The target is a DUF3253 domain-containing protein from Labrys: MVDKDILEQTALRLITALPVGKTLAPADIAQEIAGKASDQWGPLMQPLRRVAVRLAKEGRLVIYRKGQPADPDDFKGVYRLGPVRMD

The starting antibody Fv, numbered sequentially along each chain, is: VH: EVQLVESGGDLVKPGGSLKLSCAASGFTVSDYWMSWVRQTPDKRLEWVATINLDGSNTYYPDTVKGRFTISRDNAKNTLYLQMSSLKSEDTAMYYCTRGGDPKTSSVFFMAYWGQGTSVTVSS VL: NIMMTQSPSSLAVSAGEKVTMNCKSSQSDGYGGGSTKFLAWYQQKPGQSPKLLIYWVKKRASGVPDRFTGSGSGTDFTLTISSVQTEDLAVYYCHQAFVGSPPTFGGGTKLEIK

Nothing here is measured in an assay; every structure and every effect on binding is a model's prediction.

Q: What happens when the starting template takes heavy Y59E with light Y31D and G33R?

A: Predicted binding is weaker. The model cannot place the antibody reliably with or without these three charges, so contacts offer no explanation.

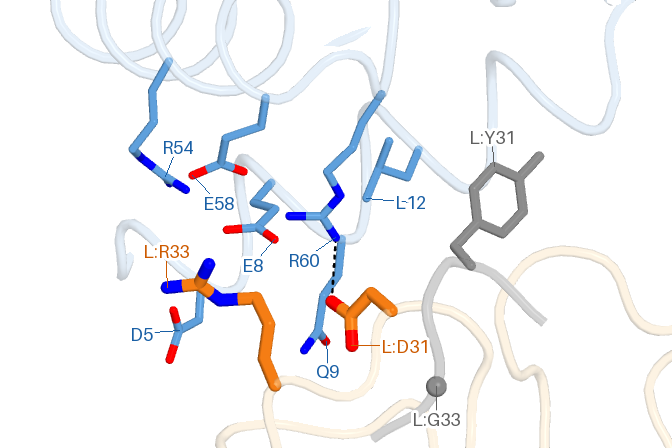
Light Y31D and G33R near target Glu8, Arg54 and Glu58, with the old binder overlaid on the new pose (old side chains gray, new orange, target blue). These views use one predicted model apiece and draw its polar contacts as dashes; only those that persist from model to model count as bonds in the text.

Q: What about light Y31I alone, in CDR-L1?

A: It comes out ahead in the prediction and becomes the template. A defined pose emerges, with light Ile31 against target Tyr64 and Gly67 and its backbone hydrogen-bonded to that of Gly67. A smaller hydrophobic side chain may let the loop approach.

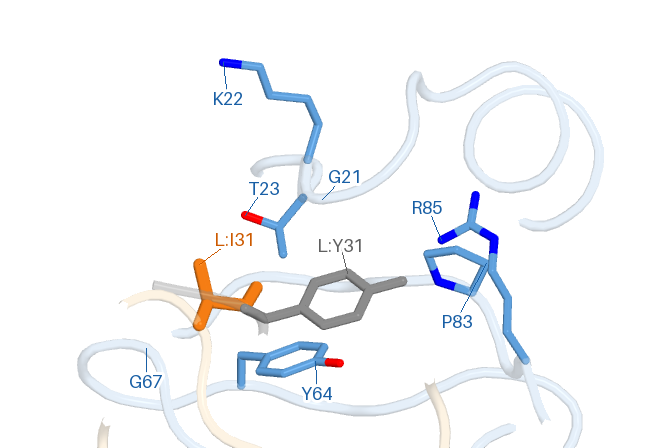
Light Y31I near target Tyr64 and Gly67.

Q: How do heavy V107T and light T36N fare together?

A: Predicted binding is much stronger, and both are kept. In CDR-H3, heavy Val107 only rests against target Lys57 and Glu58. Threonine, similar in shape but bearing a hydroxyl, keeps the Glu58 contact and hydrogen-bonds to the Lys57 backbone. Light Asn36 adds packing against target Pro69, so either mutation may contribute.

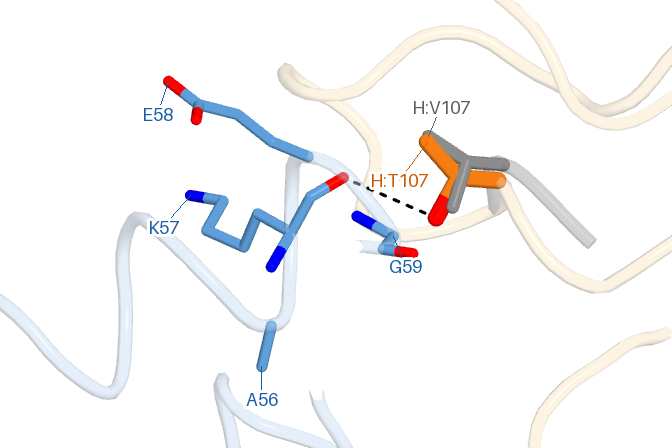
Heavy V107T beside target Lys57 and Glu58.

Q: What follows from light K37I and S101E?

A: The design falls behind in the prediction. Light Ile37 still meets target Pro69 and Ala70, but the backbone hydrogen bond to Pro69 goes, as does light Asn36's packing, suggesting a shifted CDR-L1. Light Glu101, like the serine, only grazes the target.

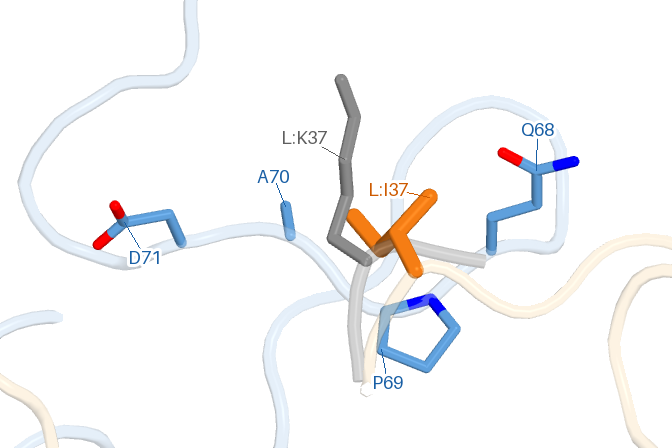
Light K37I beside target Pro69 and Ala70.

Q: And heavy S105W with light S101R?

A: This design is far less likely to bind, by the model, and has no reliable pose. Heavy Ser105 lies against target Lys57 and hydrogen-bonds to Asp73, a polar spot that may not accommodate tryptophan. The arginine could also be responsible.

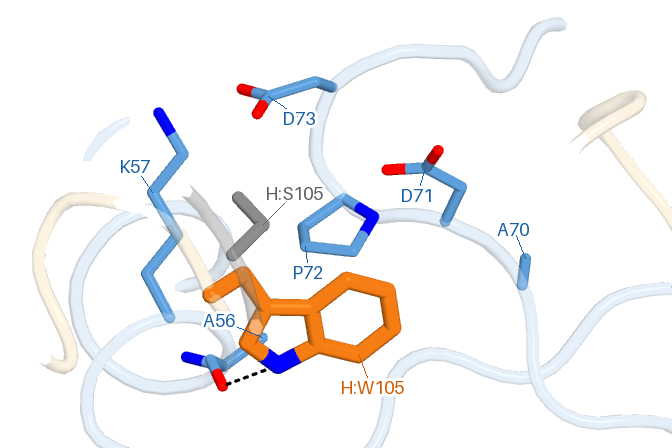
Heavy S105W near target Lys57 and Asp73.

Q: What do light F38W, V99T and S101Y do?

A: They are predicted to be strongly deleterious, and the pose becomes uncertain. In the template, light Phe38 contacts target Val62 and Pro69, and light Val99 contacts target Tyr64 and Arg85. Extra bulk or polarity may disturb that packing.

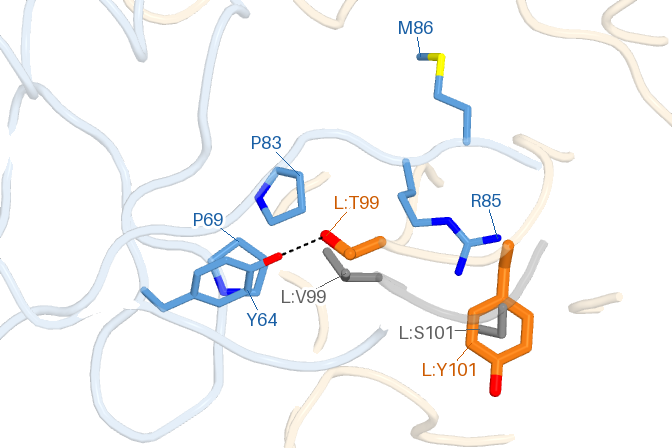
Light V99T and S101Y near target Tyr64, Arg85 and Met86.

Q: How does heavy T107I perform alone?

A: Predicted binding is much weaker, with no dependable pose. Isoleucine is larger and has no hydroxyl to offer the backbone of target Lys57. Together with the earlier valine, this suggests that a small hydrogen-bonding side chain suits the site.

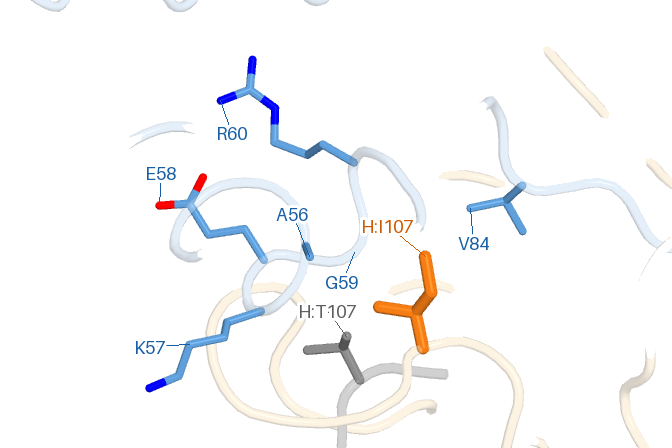
Heavy T107I, overlaid on the earlier pose, beside target Lys57 and Glu58.

Q: What about light G100S, in CDR-L3?

A: It is predicted to be neutral, and the template stays. The glycine only brushes target Arg85 and Asp87, and serine finds no lasting partner.

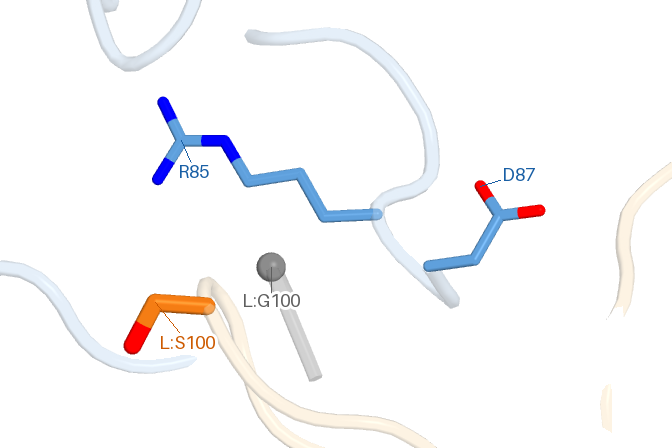
Light G100S near target Arg85 and Asp87.

Q: Where do heavy T107Y and light F38L leave the design?

A: Far behind in the prediction. The tyrosine contacts target Glu58, Gly59 and Val84 but gives up the hydrogen bond to Lys57. Light Leu38 keeps target Pro69 and loses Val62, while light Lys37 loses its backbone bond. The new packing apparently cannot repay those losses.

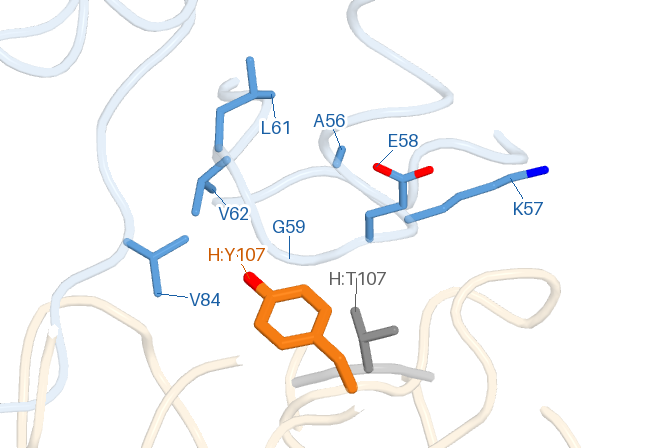
Heavy T107Y among target Lys57, Glu58, Gly59 and Val84.

Q: What does light I31D bring?

A: It is predicted to be beneficial and joins the template. By now light Ile31 has no stable target contact, and neither does aspartate, so the effect seems indirect. Elsewhere, heavy Lys65 gains a salt bridge to target Asp87, and light Gln27 a hydrogen bond to target Gln68.

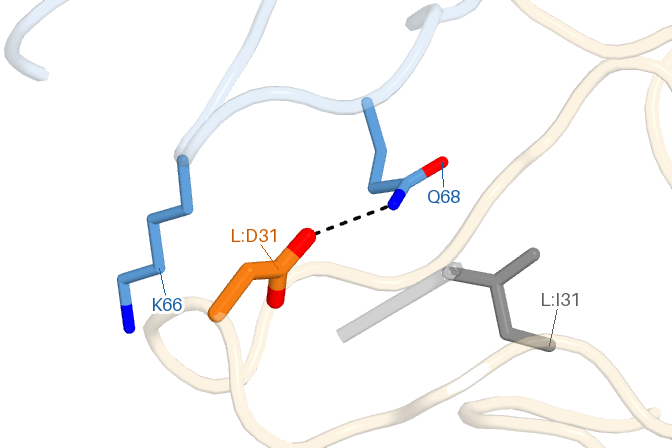
Light I31D near target Lys66 and Gln68, with the old binder overlaid on the new pose.

Q: What about heavy L53N and F108L with light S101G?

A: Predicted binding is stronger, and all three carry forward. Heavy Leu108 keeps target Gly59 and Val84 but releases Val62; the other two positions hardly touch the target. New hydrogen bonds join heavy Ser105 to target Lys57 and the light Phe98 backbone to target Tyr64, although heavy Trp33 and Tyr60 lose theirs. Smaller side chains may let the loops settle differently.

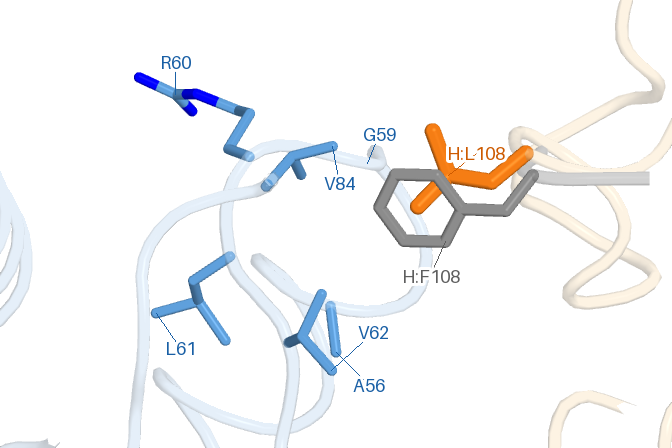
Heavy F108L near target Gly59, Val62 and Val84.

Q: What if heavy L108F and light G101S restore the earlier residues, alongside light P103Q?

A: The design is less likely to bind, by the model. Heavy Phe108 reaches target Met86, but light Gln103 largely loses proline's contact with it. Heavy Ser105 loses its bond to target Lys57 and heavy Thr107 loses packing, perhaps because the ring displaces CDR-H3.

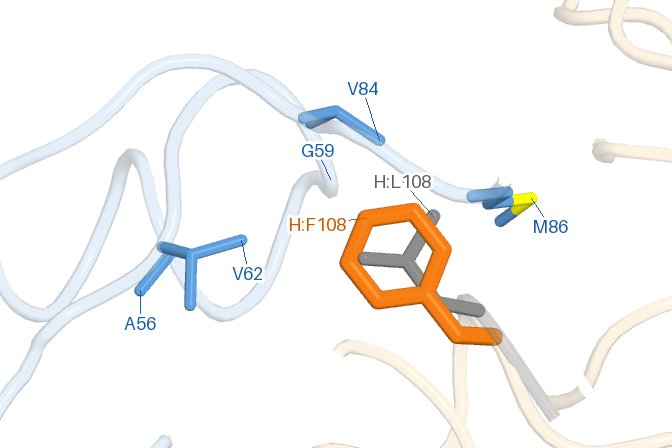
Heavy L108F near target Gly59, Val84 and Met86.

Q: How do heavy T50I and light G34E compare with the template?

A: They come out about level in the prediction and are not kept. Heavy Ile50 meets target Met86 as threonine does. Light Glu34 turns glancing contact with target Lys66 and Gln68 into packing and a backbone hydrogen bond. Added contacts alone evidently guarantee nothing.

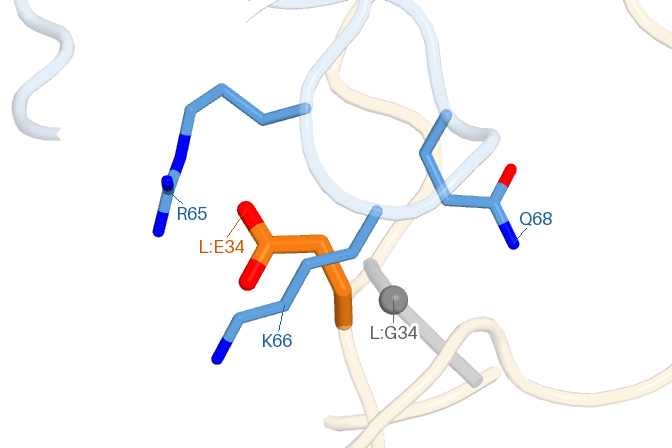
Light G34E beside target Lys66 and Gln68.

Q: What comes of heavy Y59E and S105T with light G101T?

A: Predicted binding drops sharply, and no clear pose remains. Heavy Tyr59, in CDR-H2, covers target Val84 and Met86 and hydrogen-bonds to the Val84 backbone. Glutamate probably suits that hydrophobic patch poorly, though branching at heavy 105 could also upset serine's hydrogen bonds.

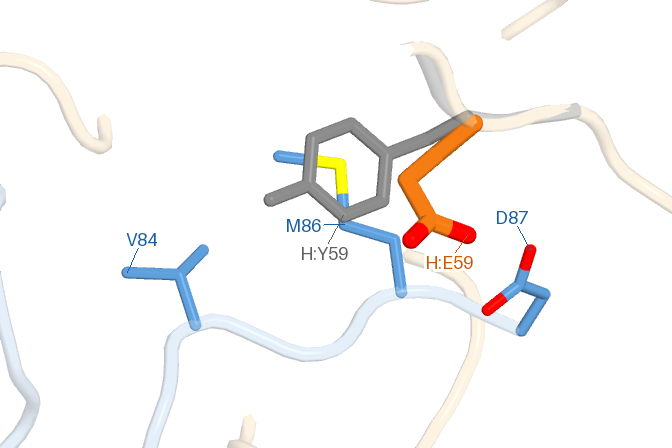
Heavy Y59E, overlaid on the earlier pose, near target Val84 and Met86.

Q: And heavy Y59I and S105R with light P103R?

A: The combination is predicted to be strongly deleterious, and the model cannot settle on a pose. It removes the hydrogen-bonding hydroxyls of heavy Tyr59 and Ser105 and puts a charge where light Pro103 meets target Met86. Any of these could matter.

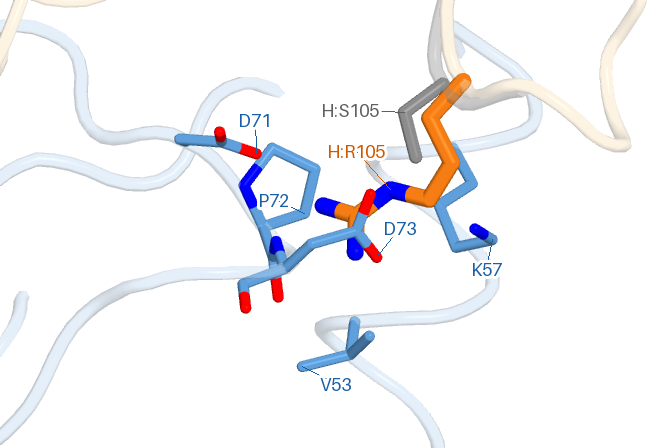
Heavy S105R, overlaid on the earlier pose, near target Lys57 and Asp73.

Q: What is the effect of light N36T and G101F?

A: Predicted binding is weaker. Unlike glycine, light Phe101 lies against target Arg85, Met86 and Asp87. However, light Thr36 loses target Pro69, and light Gln27 its bond to target Gln68. The CDR-L1 losses may outweigh the gain.

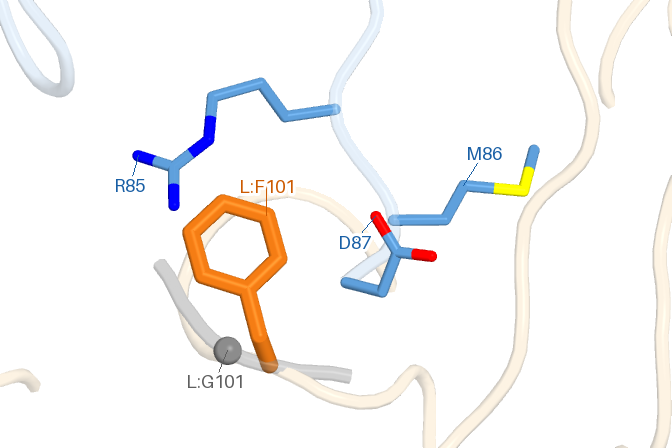
Light G101F beside target Arg85, Met86 and Asp87.

Q: How does heavy S105R fare with light A97M?

A: The pair comes out behind in the prediction. Arginine trades serine's hydrogen bonds for salt bridges to target Asp71 and Asp73, but light Lys59 loses its bridges to the same residues, so the two cations appear to compete. Light Met97, like alanine, scarcely reaches the target.

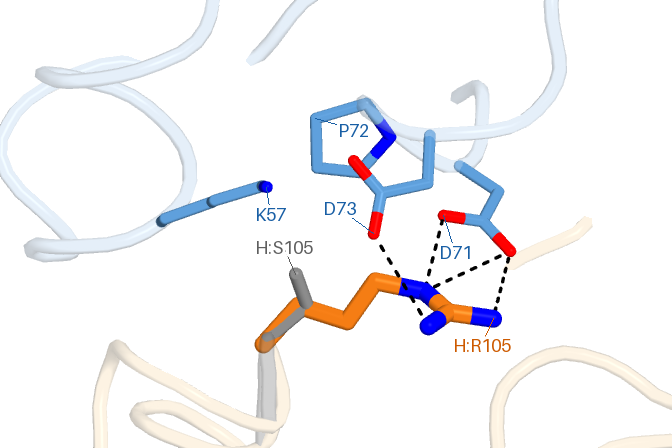
Heavy S105R near target Asp71, Pro72 and Asp73.

Q: What about heavy L108E with light G33T and N36L?

A: By the model, binding is far less likely. Heavy Glu108 loses leucine's packing against target Gly59 and Val84, plausibly because a charge is costly to bury there. Light Leu36 leaves target Pro69, light Lys37 loses its backbone bond, and light Thr33 only skims target Lys66.

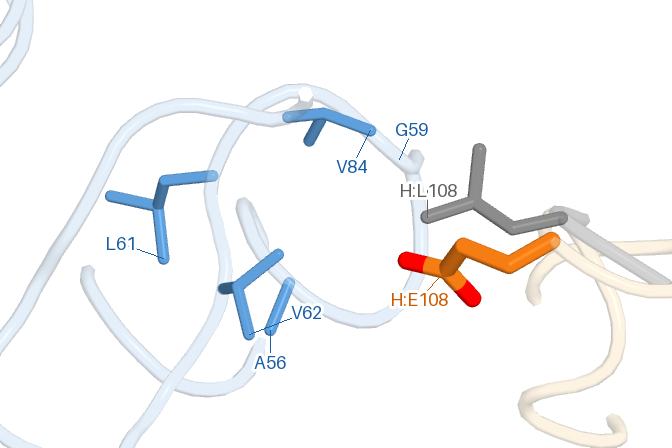
Heavy L108E near target Gly59, Leu61 and Val84.

The best design, far ahead of the start in the prediction, carries heavy L53N, V107T and F108L with light Y31D, T36N and S101G: VH: EVQLVESGGDLVKPGGSLKLSCAASGFTVSDYWMSWVRQTPDKRLEWVATINNDGSNTYYPDTVKGRFTISRDNAKNTLYLQMSSLKSEDTAMYYCTRGGDPKTSSTLFMAYWGQGTSVTVSS VL: NIMMTQSPSSLAVSAGEKVTMNCKSSQSDGDGGGSNKFLAWYQQKPGQSPKLLIYWVKKRASGVPDRFTGSGSGTDFTLTISSVQTEDLAVYYCHQAFVGGPPTFGGGTKLEIK

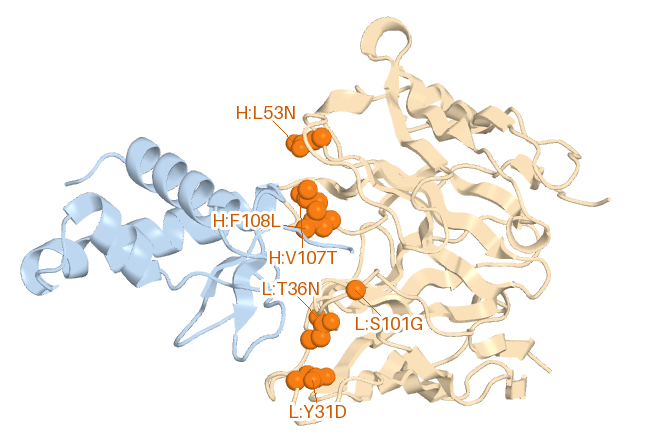
The final complex, with the target pale blue, the binder pale orange and side chains that differ from the start as orange spheres.

The predictions favor small hydroxyl side chains in CDR-H3: heavy Thr107 for the backbone of target Lys57, and heavy Ser105 for target Lys57 and Asp73. Of these, only Thr107 is supported by a single mutation. Around target Val84 and Met86, they favor aromatic and nonpolar packing, supplied by heavy Trp33, Trp47, Tyr59 and Leu108 and light Phe98 and Pro103.

At target Pro69, they favor keeping light Asn36, Lys37 and Phe38, including the backbone hydrogen bond from Lys37. Nearby, light Trp56 covers target Ala70 to Pro72, while light Lys58 and Lys59 supply positive charge for target Asp71, Asp73 and Asp74. Off the main contact surface, the preferred design has aspartate at light 31 and glycine at light 101.

The predictions argue against bulk at heavy 105 and 107, charges on the hydrophobic patch, and new contacts that displace existing bonds, though most of these warnings rest on designs with several mutations at once.